# Supplementary Note: Side-chain preferences at the interface between an antibody Fv and the UPF0102 protein A2365_01075

## The aromatic centre of the site

The most distinctive feature of this site was a phenylalanine on a target helix, exposed where the two antibody chains meet the surface. Around it lay a hydrophobic patch edged with charge. The target was the UPF0102 protein A2365_01075 from a Parcubacteria group bacterium, and the binder was an antibody Fv. All structures and all effects on binding described here were computed, not measured by experiment, so whether any of these designs truly binds is unknown.

Target sequence: MDGKKKKNNKKLGKIGEEMAEDFLKKKGYDVVDRNFRTKWGEIDLVCRKKDVIIFVEVKTRIGEKFGLPEDAFNKDKMFRLRRNADAYMAFNAKQFSSYKIEGVCIVMDERELDRARRIDHYEDLN

Starting Fv, VH then VL: VH: EVQLVESGGGLVQPGGSLRLSCAASGFTISDYMMHWVRQAPGKGLEWVAYIIDDFGVISYADSVKGRFTISADTSKNTAYLQMNSLRAEDTAVYYCARGKEPKDPYAGYWGQGTLVTVSS VL: DIQMTQSPSSLSASVGDRVTITCRASQSISSGLAWYQQKPGKAPKLLIYSASKLQSGVPSRFSGSRSGTDFTLTISSLQPEDFATYYCQQTFNTRFTFGQGTKVEIK

Predicted starting complex, target first:
């Protein structure tokens, strides 16, 4: 019945992640990994800038909906992200001593779903 | 003594399925990164997948994602590679390998391989 | 994926020669690189890990070095048992790509 909505949401999520990558690359980030998964959950993007590993959660929305980044980054979500980040550092990035967790929210144009109306970057998620 | 013994290779038709086993001894597989690496006849090495069972960490090469599933059974101390929708290009010797140290990605121990042939 | 470009694809050398094999990463991988040796019909053997650290039991004539995204395996004085194929592999991210290999043959 709503298979088109689910299929469109999956395509939108992929488009949003690609936009987030391009946005971060323009800010001097190197994208190292995508979709790192553990039993705690998944990290959308793993980036590097200089000597710091940066884990990025990507959120994609259509239009200027009422909805705040806090809902996407509550305490439970952040706890799981930190656990996944710790695991990644232990297995892949042993030469790095520190990491950051950041967020990128892609607000898509309602009329052109391959266009972002706004991209919000949250560099202080801890 | 650390040993890895692969089994389950053989001849299979395109579109078929096969499950490889890697029986481990001398260590507990859940503590280590366990790899599958393949080598087509006359070709180079291609990394296929790894698992770190204690953390639920799994990664696949793009060439096999969606068709192959890596898993581990700690009670049998055995890693597995379930191969579905097999193609001619999956023909290779399949090696099981273990990281040199716990949580270490560098494959310090290898089995002798098992041959998978995908042919009509 | 991070591409590993290995050169040369093959070389011919004599016992006693100094042999150098190069591997270039398509992006920075820090020191997340290994070198493997493989003889015909055998499983690969780890030689170098973390770009320059010698694996236990590997002769000191083998060494690894890094300059930026360029990695080098050097055999200071080739021995008869060193005729093999050599592979680099990056382990910096979660998709452990190999180079295409370098076959070292007797001249």
């Amino acid at each position: 019945m709503d298979g088109k909505k689910k299929k469109n949401n999956k395509k939108l999520g992929k488009i949003g992640e690609e936009m987030a990558e391009d946005f971060l690359k323009k800010k001097g980030y190197d994208v190292v990994d995508r979709n790192f998964r553990t039993k705690w959950g998944e990290i959308d993007l793993v980036c590097r800038k200089k000597d710091v590993i940066i884990f990025v959660e990507v959120k994609t929305r259509i239009g200027e909906k009422f909805g705040l980044p806090e809902d996407a980054f509550n305490k439970d979500k952040m706890f799981r992200l930190r656990r996944n980040a710790d695991a990644y550092m232990a297995f892949n990035a042993k030469q790095f001593s520190s990491y950051k967790i950041e967020g990128v929210c892609i607000v898509m144009d309602e009329r052109e779903l391959d266009r972002a109306r706004r991209i919000d970057h949250y560099e202080d998620l801890n | 003594e650390v040993q890895l013994v692969e089994s389950g290779g053989g001849l299979v038709q395109p579109g078929g399925s096969l499950r490889l086993s890697c029986a481990a001894s001398g260590f507990t597989i859940s503590d280590y990164m366990m790899h599958w690496v393949r080598q087509a006849p006359g070709k180079g090495l291609e990394w296929v997948a790894y698992i770190i069972d204690d953390f639920g960490v799994i990664s696949y090469a793009d060439s096999v994602k969606g068709r192959f599933t890596i898993s581990a059974d700690t009670s049998k101390n055995t890693a597995y590679l379930q191969m579905n929708s097999l193609r001619a290009e999956d023909t290779a010797v399949y090696y099981c390998a273990r990281g040199k140290e716990p949580k270490d990605p560098y494959a310090g121990y290898w089995g002798q391989g098992t041959l998978v042939t995908v042919s009509s | 994926d991070i591409q590993m470009t290995q050169s040369p694809s093959s070389l011919s050398a004599s016992v006693g020669d100094r042999v150098t094999i190069t591997c270039r990463a398509s992006q920075s991988i820090s020191s997340g690189l290994a070198w493997y040796q493989q003889k015909p019909g055998k499983a690969p053997k780890l030689l170098i890990y973390s770009a320059s650290k010698l694996q236990s039991g590997v002769p000191s004539r083998f060494s690894g070095s890094r300059s930026g995204t360029d990695f080098t395996l050097t055999i200071s004085s080739l021995q008869p048992e060193d005729f093999a194929t050599y592979y680099c592999q990056q382990t910096f991210n979660t998709r452990f790509t190999f180079g295409q290999g370098t076959k070292v043959e007797i001249k």

Residues are numbered sequentially along each chain, not by an antibody scheme. The central phenylalanine is target F91. In the starting model, I52, F55 and V57 of CDR-H2 and K103 of CDR-H3 in VH packed against it, while the backbones of D54 and F55 hydrogen-bonded to target K39. On the VL side, F92 sat against target V32 and F96, N93 and T94 engaged V32 and D33, S28 hydrogen-bonded to R48, and S30 to Q95. This Fv was the first template, the running best against which each step was compared.

## Contacts around R48, D33 and F91

Step 1 combined the VH substitutions G56S and D104T with the VL substitution S28R. With all three introduced, the affinity of the binder for the target was predicted to fall, and the template was kept. S28 had hydrogen-bonded to target R48; R28 instead lay against it, bringing two positive charges together. That repulsion may have contributed to the loss. S56 gained packing on K39, and T104, like D104, made only slight contact with K94. The three effects could not be separated.

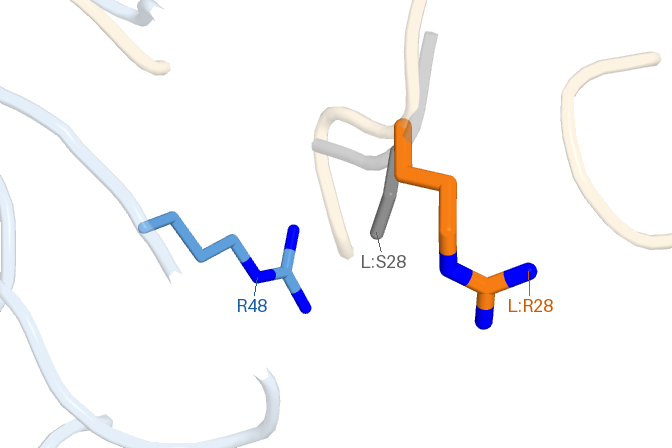
VL S28R beside target R48, with the old side chain in gray, the new one in orange and the target residue in blue. Only one of the repeated predictions is pictured each time, with dashes for its possible hydrogen bonds; the description keeps to bonds found in a majority of the models.

Step 2 combined VH K103M with VL N93Y and T94Y. Assuming the binder acquired these substitutions, the complex was predicted to be far less stable, and the template stood. K103 had packed on F91, N93 had contacted V32, D33 and N92, and T94 had hydrogen-bonded to D33 while packing on D33 and F36. The variant could not be placed on the target with confidence, so its new contacts could not be read. Two large rings replacing small polar side chains in CDR-L3 may have been too bulky, though the step did not isolate them from K103M.

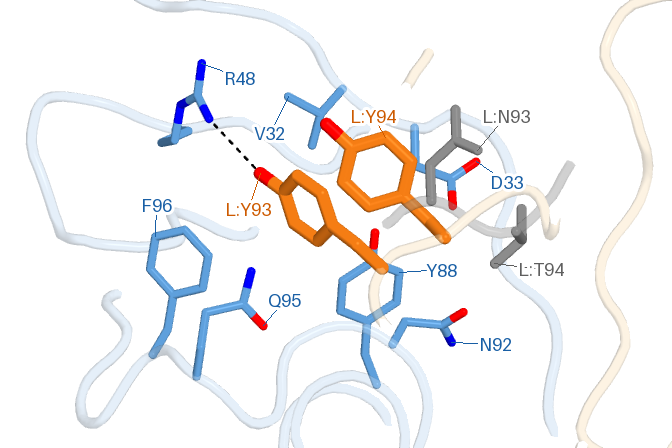
VL N93Y and T94Y near target V32, D33, N92 and F96.

Step 3 placed three tyrosines in VH: I52Y, G56Y and K103Y. The variant was judged likely to bind the target far less avidly than the template, which was retained. I52 and K103 had both packed on F91, and G56 had lain lightly against R37, T38 and K39. Again the model offered no trustworthy placement. Tyrosine can in principle pair well with an aromatic residue such as F91, so the added bulk of three rings is the likelier problem, but none could be blamed individually.

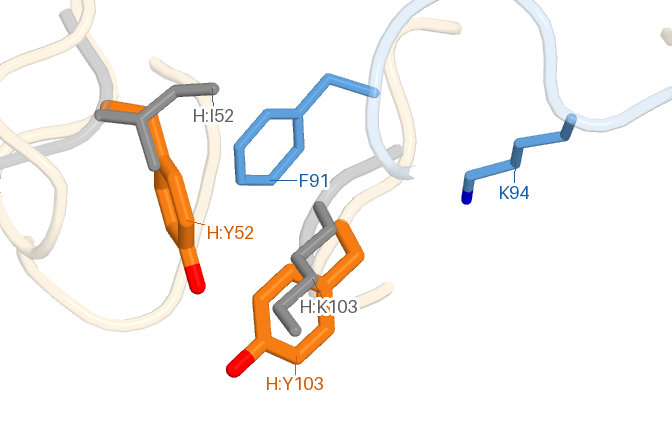
VH I52Y and K103Y near target F91 and K94.

Step 4 joined VH Y50F to VL T91A and F92W. Together the substitutions appeared inconsequential for binding in the computed ranking, and they were not carried forward. W92 kept the packing of F92 on V32 and F96 and extended it to R48 and Q95. F50 lost the faint contact Y50 had made with N92, while A91 still touched N92 weakly and also reached Q95. Elsewhere, VH F55 moved from F91 to A90, T94 gained packing on F91, G32 gained a backbone hydrogen bond to Q95, and N93 lost its own to N92. The gains and losses may simply have offset one another.

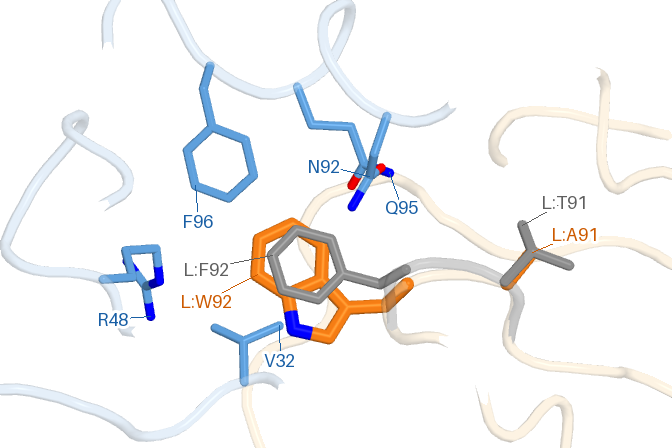
VL T91A and F92W near target V32, R48, Q95 and F96.

## CDR-H2 opposite K39 and W40

Step 5 tested VH F55L alone. In this variant, the binder's predicted hold on the target was essentially unchanged, and the template remained in place. L55 preserved the backbone-to-backbone hydrogen bond with K39 but packed on W40 rather than F91. Around F91, M33 gained packing as K103 lost it. Leucine, like phenylalanine, is hydrophobic, which may be why the exchange was tolerated.

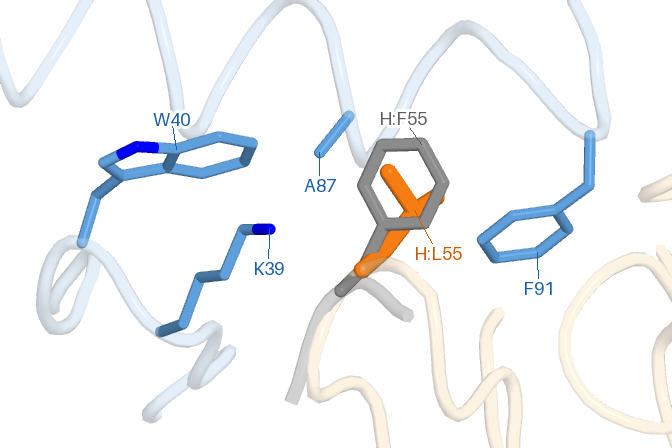
VH F55L near target K39, W40 and F91.

Step 6 tested VH D54E. With this substitution, binding was predicted to hold steady, and D54 stayed in the template. D54 had made a backbone hydrogen bond to K39; E54 kept only a faint contact with that lysine. The lost bond therefore seems to have contributed little on its own.

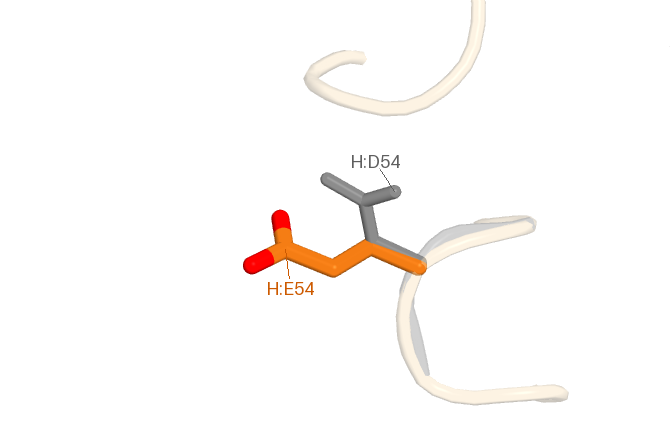
VH D54E in CDR-H2, with no target residue close enough to be drawn.

Step 7 tested VH D54S at the same position. With the serine introduced, the predicted affinity of the binder for the target held steady, and the substitution was not adopted. S54 retained the backbone hydrogen bond to K39 while removing the negative charge. That charge, although near a lysine, appears to have added little.

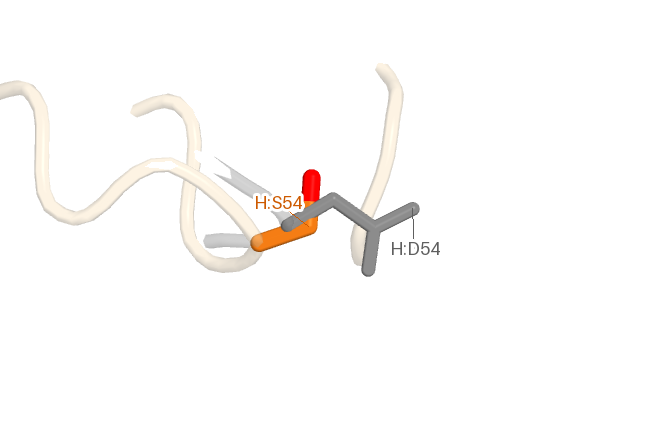
VH D54S in CDR-H2, with no target residue close enough to be drawn.

## The VL loops opposite V32, D33 and Q95

Step 8 combined VH A107P with VL G32S and F92L. Assuming the binder acquired all three, the complex was predicted to be far more stable, and the triple variant became the new template. S32 hydrogen-bonded to Q95, where G32 had made no steady contact. L92 kept the packing of F92 on V32 and F96 and added a backbone hydrogen bond to Y88. Neither A107 nor P107 steadily touched the target. Elsewhere, M33 of VH packed on F91, the Q27 side chain hydrogen-bonded to the backbone of V31, and the backbone of T91 bonded to N92, while S28 lost its bond to R48. The added polar contacts offer a plausible reason, but credit could not be divided among the substitutions.

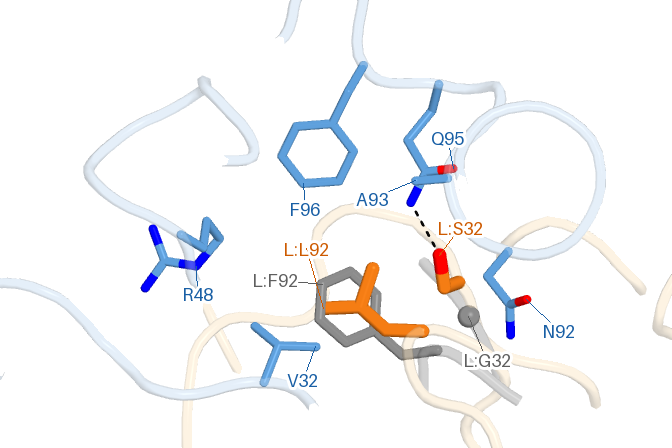
VL G32S and F92L near target V32, Q95 and F96.

Step 9 tested VL S52D in CDR-L2. The variant was judged likely to bind the target about as well as the template, which was left unaltered. Neither S52 nor D52 made steady contact with the target, so a new negative charge there probably had little to act on.

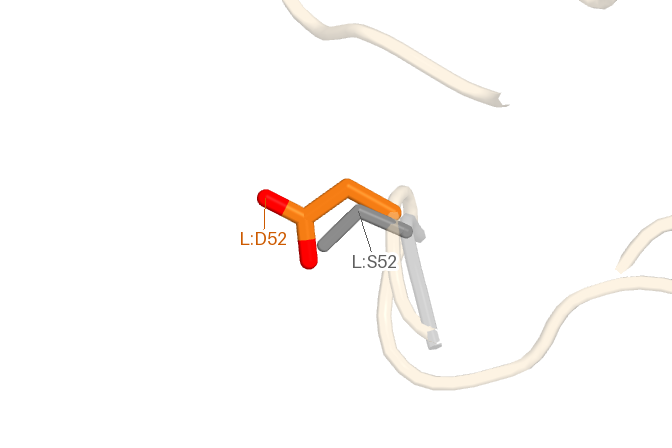
VL S52D in CDR-L2, with no target residue close enough to be drawn.

Step 10 tested VL L92Q alone. The substitution appeared strongly detrimental to binding in the prediction, and L92 was kept. The leucine had packed on V32 and F96 and made a backbone hydrogen bond to Y88. With Q92, no reliable arrangement of the complex emerged, so the replacement contacts are unknown. A polar amide is a poor substitute for a hydrophobic side chain against valine and phenylalanine, which probably explains much of the loss.

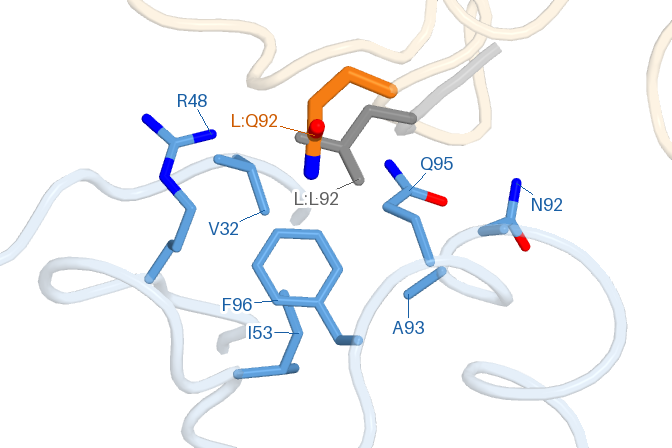
VL L92Q near target V32, A93 and F96.

Step 11 tested VL T94S. In this variant, the binder's computed hold on the target was essentially unchanged, and T94 remained. S94 retained both hydrogen bonds to D33, one from its backbone and one from its side chain, but lost the packing of T94 on D33 and F36. Keeping the hydroxyl may have mattered more than keeping the methyl group.

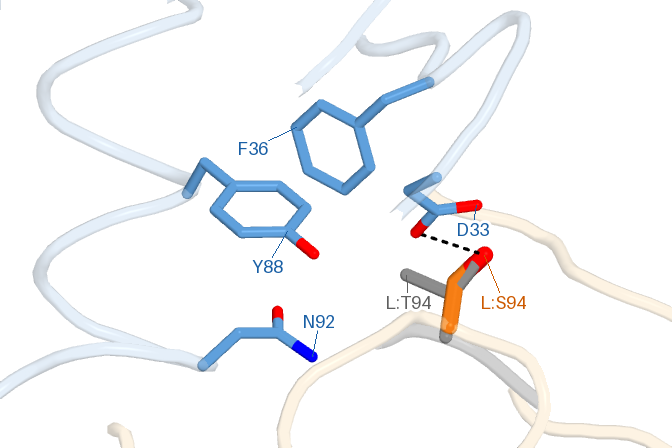
VL T94S near target D33 and F36.

Step 12 tested VL N93S. With this substitution, binding was predicted to improve plainly, and S93 entered the template beside the three changes from step 8. The S93 side chain kept the hydrogen bond to the backbone of V32 and the packing on that residue, and gained a hydrogen bond to D33. The backbone bond from N93 to N92 and the packing on D33 were lost. Nearby, Q27 packed on D30, S30 hydrogen-bonded to Q95, and T94 packed on Y88. The small hydroxyl probably suited the acidic D33 better than the larger amide did.

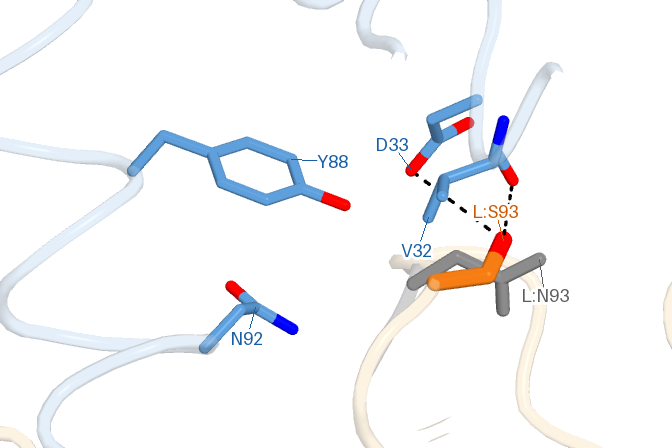
VL N93S near target V32, D33 and N92.

## Hydrophobic positions in both chains

Step 13 combined VH F55L and V57I with VL I29P. With all three introduced, the affinity of the binder was predicted to fall, and the template was unchanged. L55 kept the K39 bond and the packing on W40 and F91, I57 still packed on F36 and T38, and P29, like I29, only grazed Q95. The differences lay elsewhere in VL: Q27 lost D30, L92 lost F96 and S93 lost its bond to D33, while S32 gained one to the backbone of N92. Those losses fit the decline, but its source among the three substitutions is unresolved.

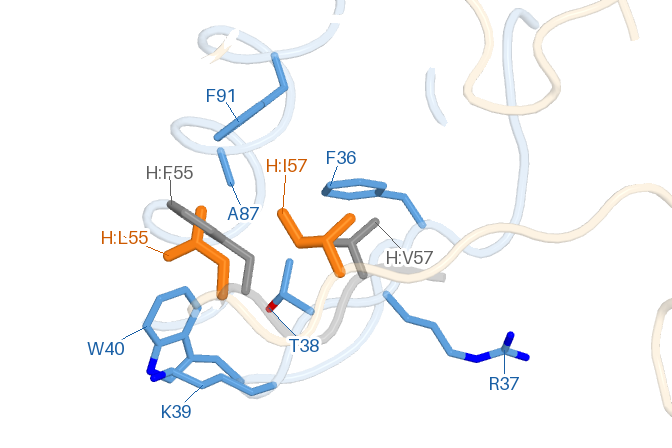
VH F55L and V57I near target F36, T38, K39, W40 and F91.

Step 14 joined VH F55L to VL S28I and L92V. Assuming the binder acquired them, the complex was predicted to be far less stable, and none was retained. L55 preserved the contacts of F55. I28 kept the backbone hydrogen bond to R48 and packed on it, and V92 kept V32, F96 and the backbone bond to Y88 but lost A93. Q27 lost D30, and the bonds of S30 and S32 to Q95 gave way to others from S30, to its backbone, and from S50; S31 also packed on Q95. Valine's smaller side chain may have filled the space less well, but these contacts do not account for so large a drop.

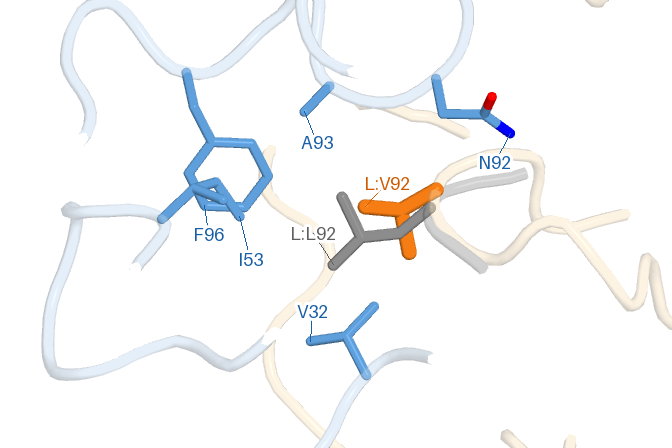
VL L92V near target V32, A93 and F96.

## The lysine edge near K39 and K94

Step 15 combined three VH substitutions: G56R, K103R and P105A. The variant was judged likely to bind about as well as the template, which was kept. R56 packed on K39, where G56 had made only light contact. R103 reproduced both the packing of K103 on F91 and its backbone hydrogen bond to K94, and A105 gained a backbone-to-backbone bond with F91. Arginine shares lysine's charge and long side chain, which may explain the tolerance at position 103.

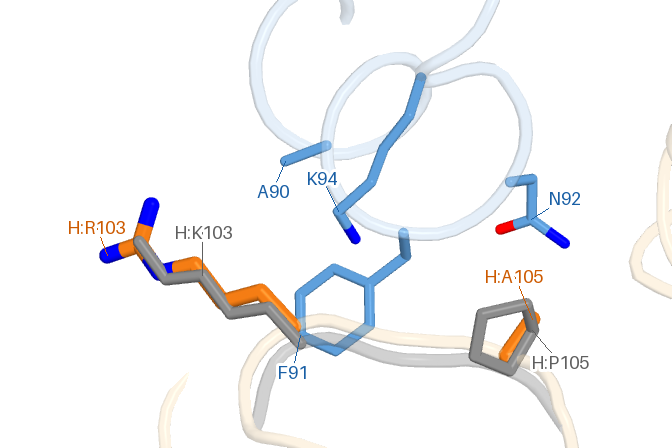
VH K103R and P105A near target F91 and K94.

Step 16 tested VH G56K alone. The substitution appeared inconsequential for binding in the prediction, and G56 was retained. K56 packed on K39, but V57 lost its packing on F36. Any benefit of the new contact may have been offset by the placement of two positive charges side by side.

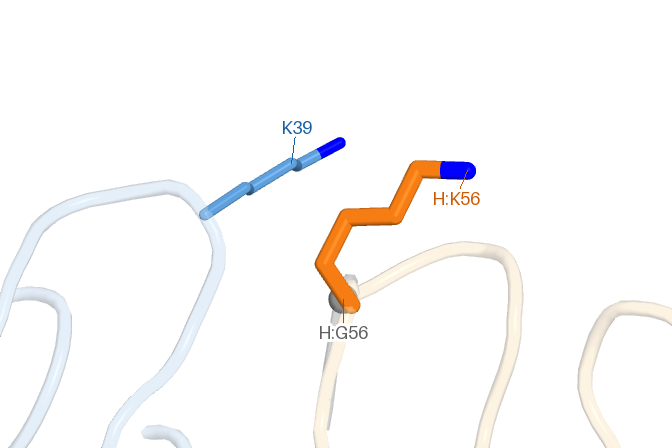
VH G56K near target K39.

## The final design

The best design overall was the template established at step 12, carrying A107P in VH and G32S, F92L and N93S in VL. It was predicted to bind far better than the starting Fv.

Final Fv, VH then VL: VH: EVQLVESGGGLVQPGGSLRLSCAASGFTISDYMMHWVRQAPGKGLEWVAYIIDDFGVISYADSVKGRFTISADTSKNTAYLQMNSLRAEDTAVYYCARGKEPKDPYPGYWGQGTLVTVSS VL: DIQMTQSPSSLSASVGDRVTITCRASQSISSSLAWYQQKPGKAPKLLIYSASKLQSGVPSRFSGSRSGTDFTLTISSLQPEDFATYYCQQTLSTRFTFGQGTKVEIK

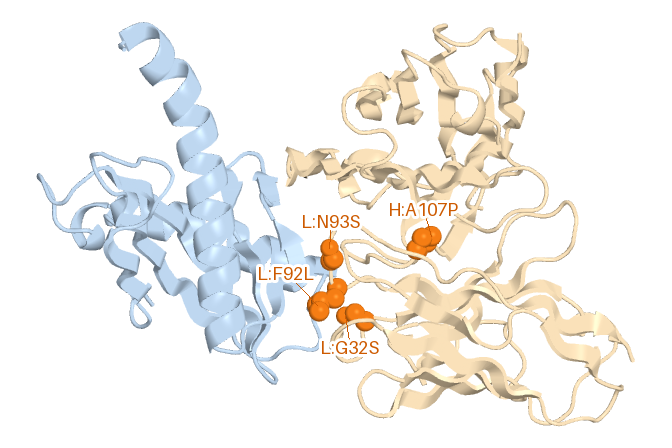
The whole final complex, with the target in pale blue, the binder in pale orange and the side chains that differ from the start as orange spheres.

## What this target asks of a binder

The predictions favor a hydrophobic VH surface over F91, supplied by M33, I52 and F55, with V57 beside it on F36 and T38. Position 55 accepted leucine when tested alone. K103 also packed on F91, and arginine was tolerated there; methionine and tyrosine appeared only in groups that fared far worse, so their own effects remain uncertain. Positions 54 and 56 were permissive: aspartate, glutamate and serine were interchangeable at 54, as were glycine and lysine at 56.

In VL, position 92 carried the clearest requirement, a hydrophobic side chain against V32 and F96. Glutamine alone was strongly disfavored, and valine was doubtful because it was tested only in combination. Position 93 favored a small hydroxyl near V32 and D33, with serine ahead of asparagine, and position 94 accepted threonine or serine. Serines at 30 and 32 offered hydrogen bonds to Q95, although the benefit of S32 was never isolated.

The predictions advise against polar replacement at VL 92 and, more tentatively, against large aromatic rings at VL 93 and 94 or a positive charge at VL 28 beside R48. Extra contacts with K39 brought no predicted gain, so new contacts alone are a poor guide to improvement.